Exploring a nanobody interface on a bacterial glutaredoxin

The nanobody in this study covers a mixed surface on a glutaredoxin family protein from Vagococcus lutrae. An acidic loop lies at the center of the site, bordered by aromatic and aliphatic side chains and a helix that carries both positive and negative charges.

Target sequence: MKIKLYTTDSICPKCKLTKRKLNDMQLNYLEIIATDEDKKLLKEKGFLEFPVIVLNDNWEESWSGYRVDKLNELKE

Starting nanobody: QVQLVETGGGLVQAGGSLRLSCAASGSISSIYGVGWFRQAPGKEREFVATINWIYGFPYYADSVKGRFTISRDNGKNMVYLQMHSLKPEDTAIYYCAAREGLGSERPEKYKYWGQGTQVTVSS

Predicted starting complex, target first:
């Protein structure tokens, strides 16, 4: 399973919570600090906050914010 | 509770087209994705395509990429599967299904299922 995590600068409490939860679950992820272009594209896709998570390069399985329900599903 | 009703199945010649429709009703605010599975006689239920209910991103099985298009109409709570270039191997019962969580290709993650509609592609 491939987990991409789009984040912003160090002022993102939901990014920190998401990373901590993934680390506690011992799940590897690729953090992508969003460029201005990434922020524009993510907003066009309908994401209104960070972090943005995408599974297996499949945007059909994506969400934004701190979603404990979605994170817990990753170990199911 | 979510209810799903498929329509649009039928008999079509190879190379032809069909559009399947899925009408969703009930507690649809909990739905994360809506997709299509198919089952031919003697075979396991096979993933075809799914669409994210929130963001509208589609995802397809390799066997249908470029031939099938999934879309949604949020105003009518409808999901459509437009099928082009149909082959005899596309013959199956097609099921609309809805999931509340992750697992795009995994039928056991889909909580709600329609009754199915028959698609028959003759050579």
């Amino acid at each position: 399973m491939k987990i991409k995590l789009y984040t912003t600068d160090s002022i993102c409490p939901k990014c920190k919570l998401t990373k901590r939860k993934l680390n506690d679950m011992q799940l590897n992820y690729l953090e992508i600090i969003a460029t201005d272009e990434d922020k524009k594209l993510l907003k066009e896709k309908g994401f209104l906050e960070f972090p943005v998570i995408v599974l297996n390069d499949n945007w059909e399985e994506s969400w934004s914010g701190y979603r404990v329900d979605k994170l817990n599903e990753l170990k199911e | 509770q979510v209810q799903l009703v498929e329509t649009g199945g039928g008999l079509v010649q190879a190379g032809g087209s069909l559009r399947l429709s899925c009408a969703a009703s009930g507690s649809i605010s909990s739905i994360y994705g809506v997709g299509w599975f198919r089952q031919a006689p003697g075979k396991e239920r096979e993933f075809v395509a799914t669409i994210n209910w929130i963001y509208g991103f589609p995802y397809y099985a390799d066997s249908v990429k470029g031939r099938f298009t999934i879309s949604r109409d949020n105003g009518k709570n409808m999901v459509y599967l437009q099928m082009h270039s149909l082959k005899p191997e596309d013959t199956a019962i097609y099921y609309c299904a809805a999931r509340e969580g992750l697992g795009s290709e995994r039928p056991e993650k889909y909580k709600y299922w329609g009754q199915g509609t028959q698609v028959t592609v003759s050579s």

All structures and binding changes here are computed predictions, not measurements. Residues are numbered sequentially along each chain, not by an antibody scheme.

At the start, the nanobody's T50, N52, R99 and S104 surround target E60 in the acidic loop. Its CDR2 loop lays aromatic rings against target F47, while CDR3 reaches the helix bearing target K70 and E73. Each round makes one or more replacements in the template, meaning the best nanobody so far.

1. What does Y59E do to CDR2, where the tyrosine rests against target N58 and E60? Result: It is expected to hurt badly. The glutamate still touches E60 but leaves N58, and hydrogen bonds from binder T50 to E60 and binder S104 to N58 disappear. Trading a broad ring for a negative charge beside an acidic loop is probably unfavorable.

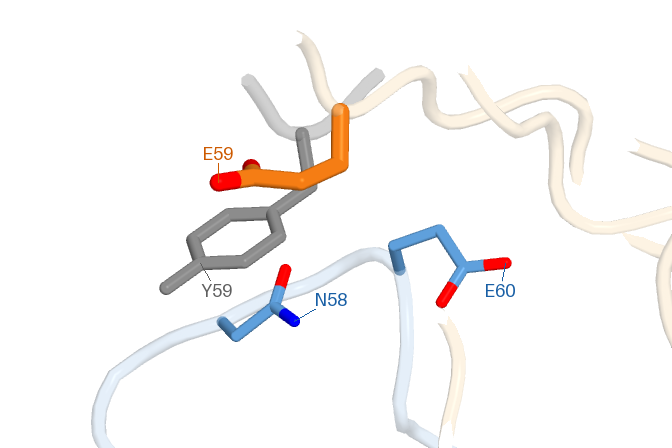
Y59E beside target N58 and E60, with the old side chain in gray, the new one in orange and target residues in blue. Each close-up shows one of several predicted models, with close polar atoms joined by dashes; the text follows the consensus of the predictions, so the two can differ.

2. How does the small, uncharged replacement Y59T fare against the same target pair, N58 and E60? Result: This too is expected to hurt a great deal. Threonine hydrogen-bonds to N58 but loses E60, and the same bonds from binder T50 and S104 go missing. Charge cannot be the whole story, so lost nonpolar surface may matter in both rounds.

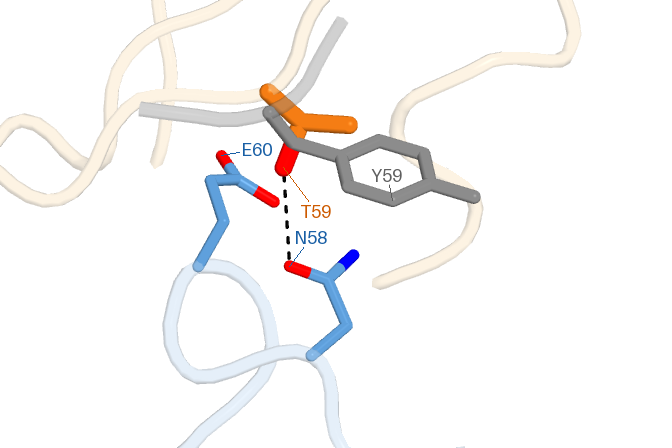
Y59T with target N58 and E60.

3. What if hydroxyl groups are shuffled through Y32F, F57Y and Y59F? In CDR1, Y32 touches target K70 and hydrogen-bonds to the S62 backbone. Binder F57 lies against target K45, F47 and W59, and Y59 against N58 and E60. Result: The set is expected to hurt. F32 loses the S62 bond, Y57 exchanges its F47 contact for a bond to the K45 backbone, and F59 keeps its neighbors. Either loss could contribute.

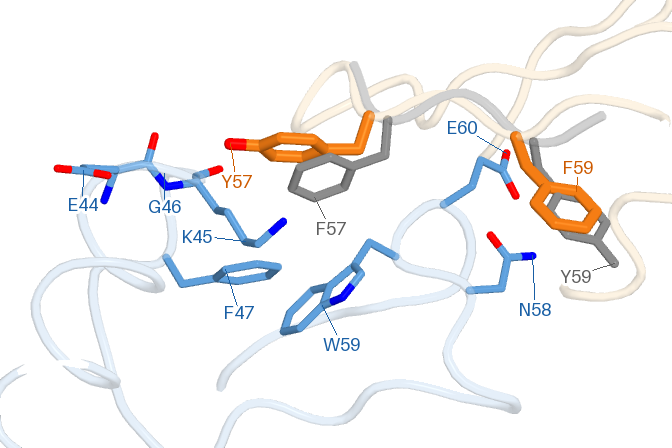
F57Y and Y59F among target K45, F47, N58, W59 and E60.

4. How do Y32R, F57N and L102I work together? Y32 meets target S62 and K70, and F57 meets K45, F47 and W59. In CDR3, L102 nestles among target L55, E61, W63, K70 and E73. Result: The combination is expected to hurt severely. No reliable binding arrangement emerges. Removing aromatic surface is a plausible cause, but no single replacement can be blamed.

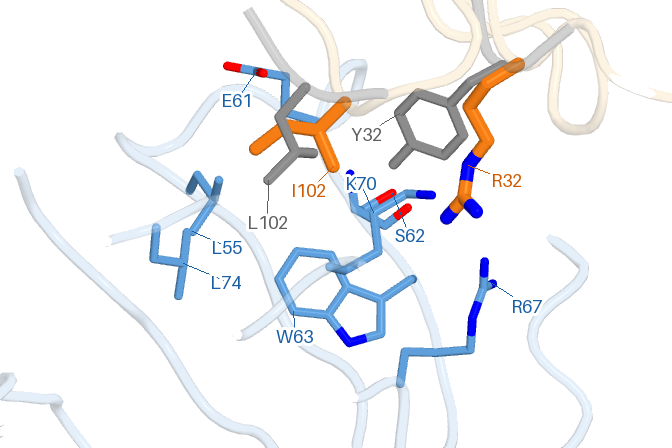
L102I and Y32R overlaid on the earlier pose, near target L55, S62, W63 and K70.

5. What about L102T alone, at the leucine that lies against target L55, W63 and their charged neighbors? Result: It is expected to hurt greatly, and the nanobody's placement becomes uncertain. Threonine is shorter and more polar than leucine, so it probably fills this partly hydrophobic patch poorly.

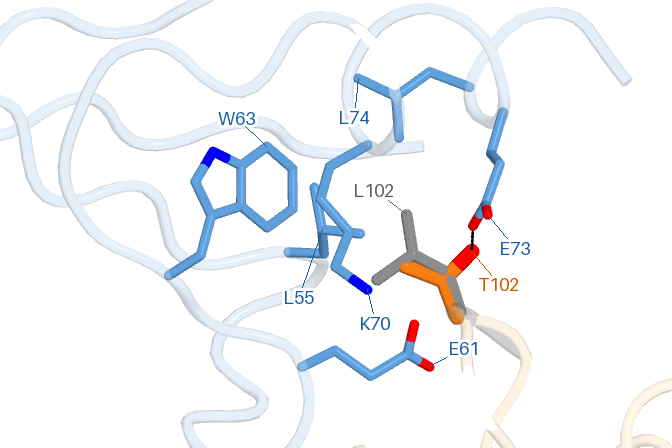
L102T with target L55, E61, W63, K70, E73 and L74.

6. What happens with G103L, at a CDR3 glycine whose backbone hydrogen-bonds to target E61? Result: The added side chain is expected to hurt badly. The complex cannot be modelled with confidence. Glycine allows close approaches and unusual backbone angles, and the loop may need either here.

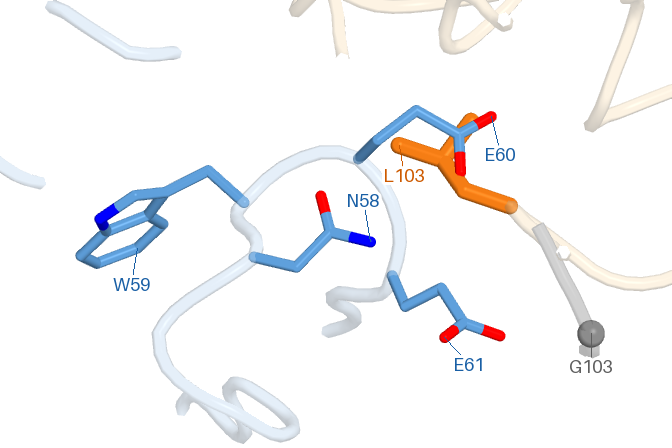
G103L overlaid on the earlier pose, beside target N58, W59, E60 and E61.

7. How does CDR3 respond to G101P, where the glycine only grazes target K70 and E73? Result: Proline is expected to hurt substantially, leaving no dependable bound structure. Its ring restricts the backbone and removes an amide hydrogen, which may distort the loop next to binder L102.

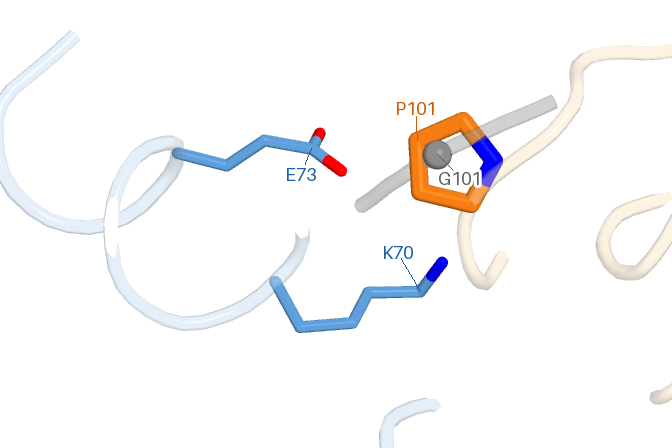
G101P overlaid on the earlier pose, near target K70 and E73.

8. What does Y59L do in place of the ring that covers target N58 and E60? Result: It is expected to make little difference, and the template stays. Leucine keeps both contacts, suggesting that nonpolar bulk matters more than aromaticity. The binder T50 and S104 bonds lost in rounds 1 and 2 vanish here too, so their loss alone is unlikely to explain those setbacks.

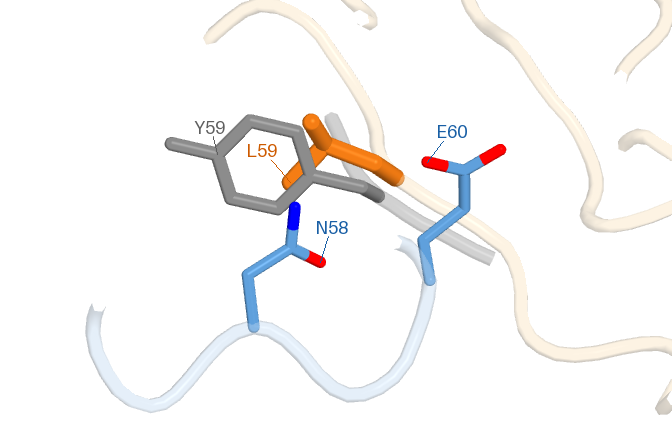
Y59L against target N58 and E60.

9. What follows from G101K, which puts a long, positive side chain where glycine brushes target K70 and E73? Result: This is expected to help, and K101 enters the template. The lysine lies along E73 and forms a salt bridge with target E76, while the backbone of binder E100 gains a hydrogen bond to K70. Its charge likely suits this acidic edge of the site.

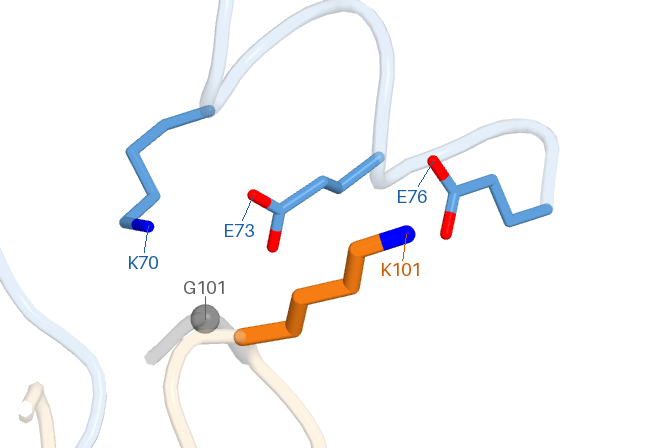
G101K with target K70, E73 and E76.

10. How does CDR2 take N52R, Y55D and Y59G together? N52 hydrogen-bonds with target E60, Y55 leans on G46 and F47, and Y59 covers N58 and E60. Result: The trio is expected to hurt severely, with no trustworthy fit to inspect. It removes both rings and alters a close polar partner of E60, any of which could be responsible.

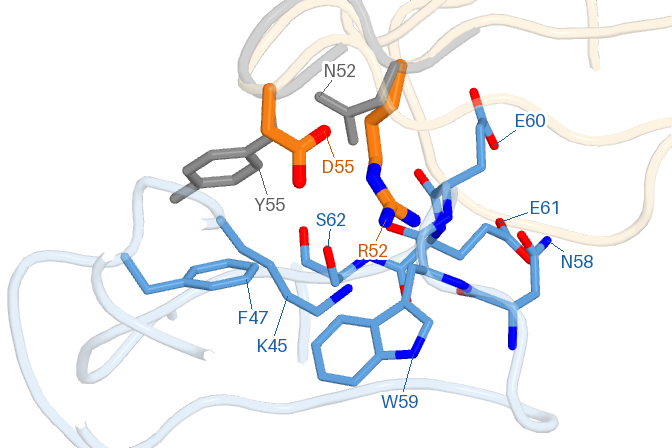
N52R and Y55D overlaid on the earlier pose, near target K45, F47 and E60.

11. What comes of Y32F, E100D and L102E? Y32 contacts target S62 and K70, the E100 backbone bonds to K70, and L102 occupies the patch around target L55 and W63. Result: Together they are expected to hurt badly. The binding geometry is unresolved. A carboxylate at 102, near target E61 and E73, is a reasonable suspect, though its effect is not isolated.

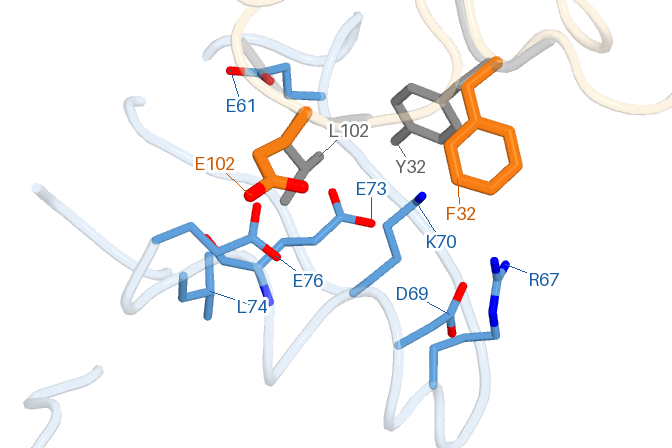
L102E and Y32F overlaid on the earlier pose, near target E61, K70 and E73.

12. What does a larger ring, Y55W, do where tyrosine meets target G46 and F47? Result: Tryptophan is expected to hurt. It touches the same residues, while elsewhere binder K109 loses its salt bridge to target E76. The local contacts do not explain the decline.

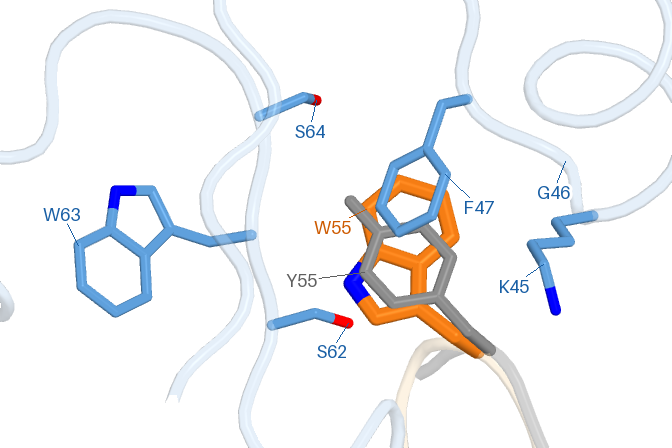
Y55W beside target G46, F47 and S64.

13. How does F57Y fare alone, adding a hydroxyl to the ring that sits against target K45, F47 and W59? Result: It is expected to hurt. As in round 3, the tyrosine bonds to the K45 backbone and keeps K45 and W59 but loses F47. The new hydrogen bond apparently does not repay the lost hydrophobic contact.

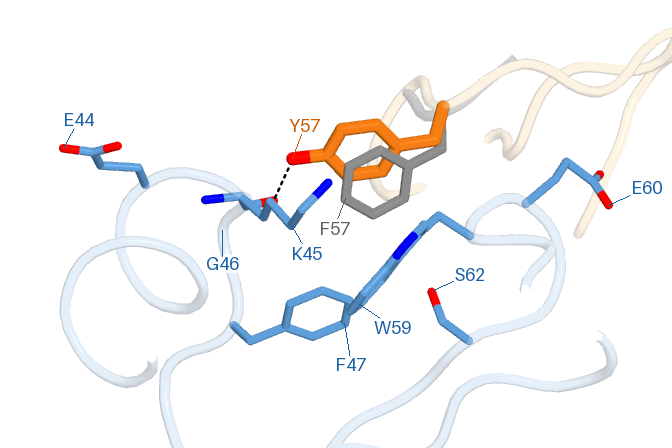
F57Y with target K45, F47 and W59.

14. What if Y55R puts a positive side chain where the ring meets target G46 and F47? Result: Arginine is expected to hurt. It retains F47 but loses G46, although binder S104 gains a hydrogen bond to target E61. A flexible, charged chain may match this uncharged spot less well than tyrosine does.

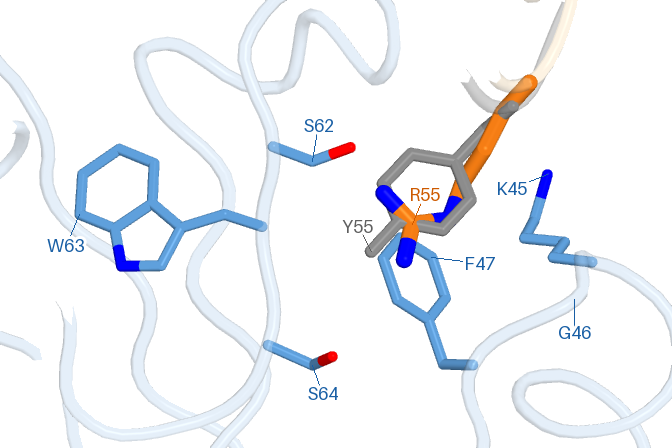
Y55R beside target G46, F47 and S64.

15. What is the effect of F57L, an aliphatic replacement for the ring touching target K45, F47 and W59? Result: Leucine is expected to help, and it joins K101 in the template. It keeps all those partners, including the F47 that tyrosine loses. The smaller side chain may settle more comfortably, though the contacts alone do not explain the gain.

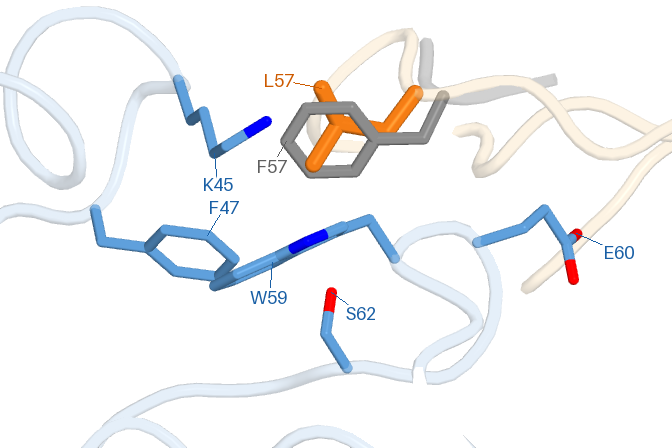
F57L with target K45, F47 and W59.

16. How do I54K, Y59W and L102I combine? I54 in CDR2 has no persistent target partner, Y59 covers target N58 and E60, and L102 sits among target L55, E61, W63, K70 and E73. Result: The set is expected to help, and all three replacements enter the template. K54 still makes no lasting contact, while the tryptophan keeps N58 and E60 and extends to target D57. I102 keeps L55 and E73 and reaches target L74, giving up the others. Broader loop coverage, a different fit against the helix or added positive charge could each contribute.

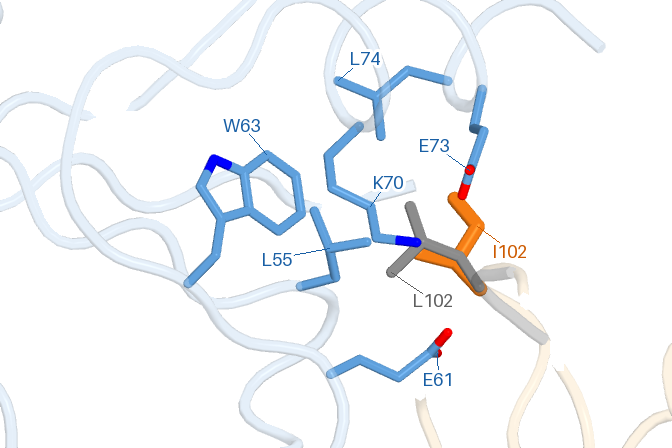
L102I among target L55, E61, W63, K70, E73 and L74.

17. What does R99N do to CDR3, where the arginine forms a salt bridge with target E60? Result: It is expected to hurt greatly, and no convincing complex is predicted. Asparagine has neither arginine's reach nor its charge, which suggests that this pairing anchors the interface.

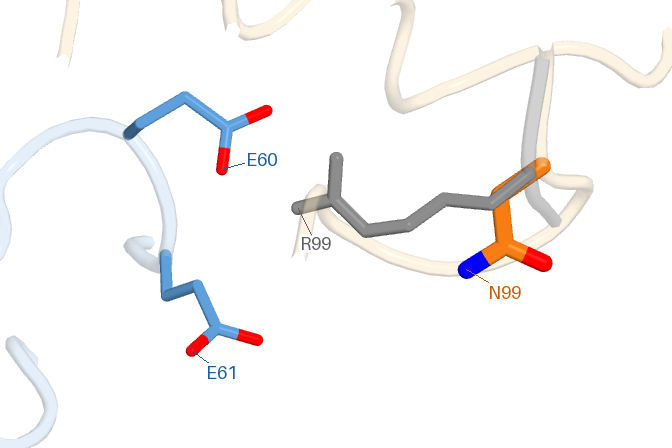
R99N overlaid on the earlier pose, beside target E60 and E61.

18. What happens with Y55N, K101G and S104H? Y55 touches target G46 and F47 and now hydrogen-bonds to S64. K101 engages target E73 and E76, while S104 bonds to N58 and E60 and touches E61. Result: These replacements are expected to hurt badly, leaving the nanobody's position in doubt. Undoing round 9 probably costs something, but the effects cannot be separated.

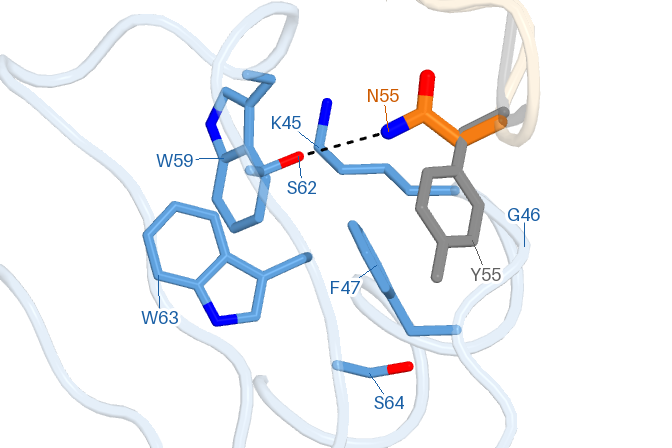
Y55N near target G46, F47 and S64.

19. How does a small side chain, G103S, fare at the glycine whose backbone bonds to target E61? Result: Serine is expected to hurt. It loses that bond and only skims E61. Binder S104 also loses its bond to target E60, and contacts shift around binder Y32 and I102. Together with round 6, this suggests that the loop needs glycine here to hold its shape.

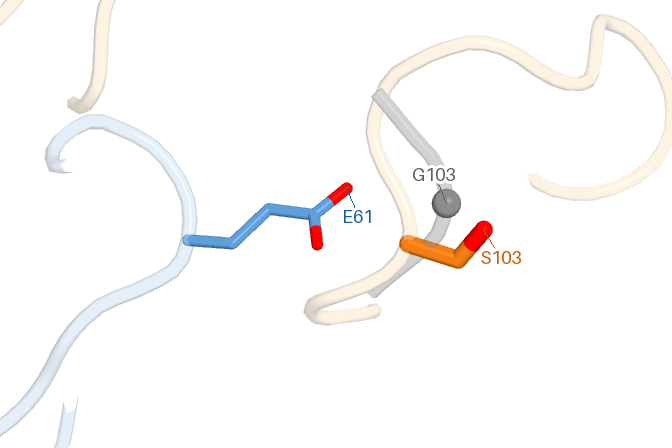
G103S beside target E61.

The best design overall is the template from round 16, carrying I54K, F57L, Y59W, G101K and L102I. Its predicted binding is far better than that of the starting nanobody, and its interface is modelled with confidence.

Final nanobody: QVQLVETGGGLVQAGGSLRLSCAASGSISSIYGVGWFRQAPGKEREFVATINWKYGLPWYADSVKGRFTISRDNGKNMVYLQMHSLKPEDTAIYYCAAREKIGSERPEKYKYWGQGTQVTVSS

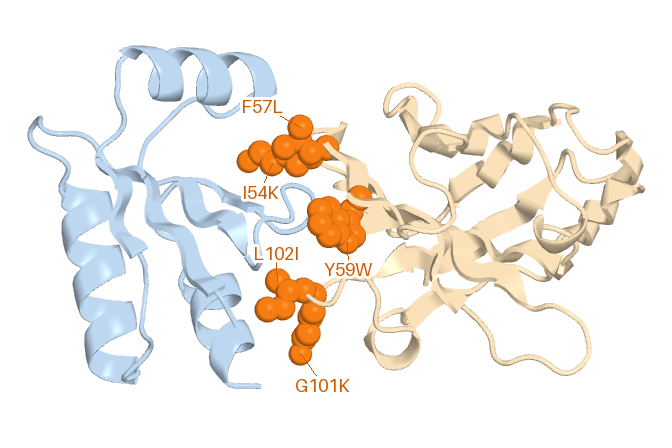
The final complex, with the target in pale blue, the nanobody in pale orange and side chains that differ from the start as orange spheres.

The predictions favor a binder that meets the target's acidic loop with positive charge and closely placed hydrogen bonds. Binder R99 pairs with target E60, supported by the small polar side chains of T50, N52 and S104, while glycine at 103 presents its backbone to target E61. Lysine at binder position 101 adds a salt bridge to target E76.

Around that polar center, the predictions favor fitted hydrophobic side chains on the binder. Leucine does best at 57, and tyrosine at 55 beats tryptophan and arginine. Position 59 suits a bulky residue such as tyrosine or leucine, and 102 suits leucine, with tryptophan at 59 and isoleucine at 102 supported only as part of a combination. Y32 holds the backbone of target S62, though it is never tested alone. The changes to avoid are small or acidic residues at 59, a polar residue at 102, tyrosine at 57, proline at 101, a side chain at 103 and loss of the charge at 99.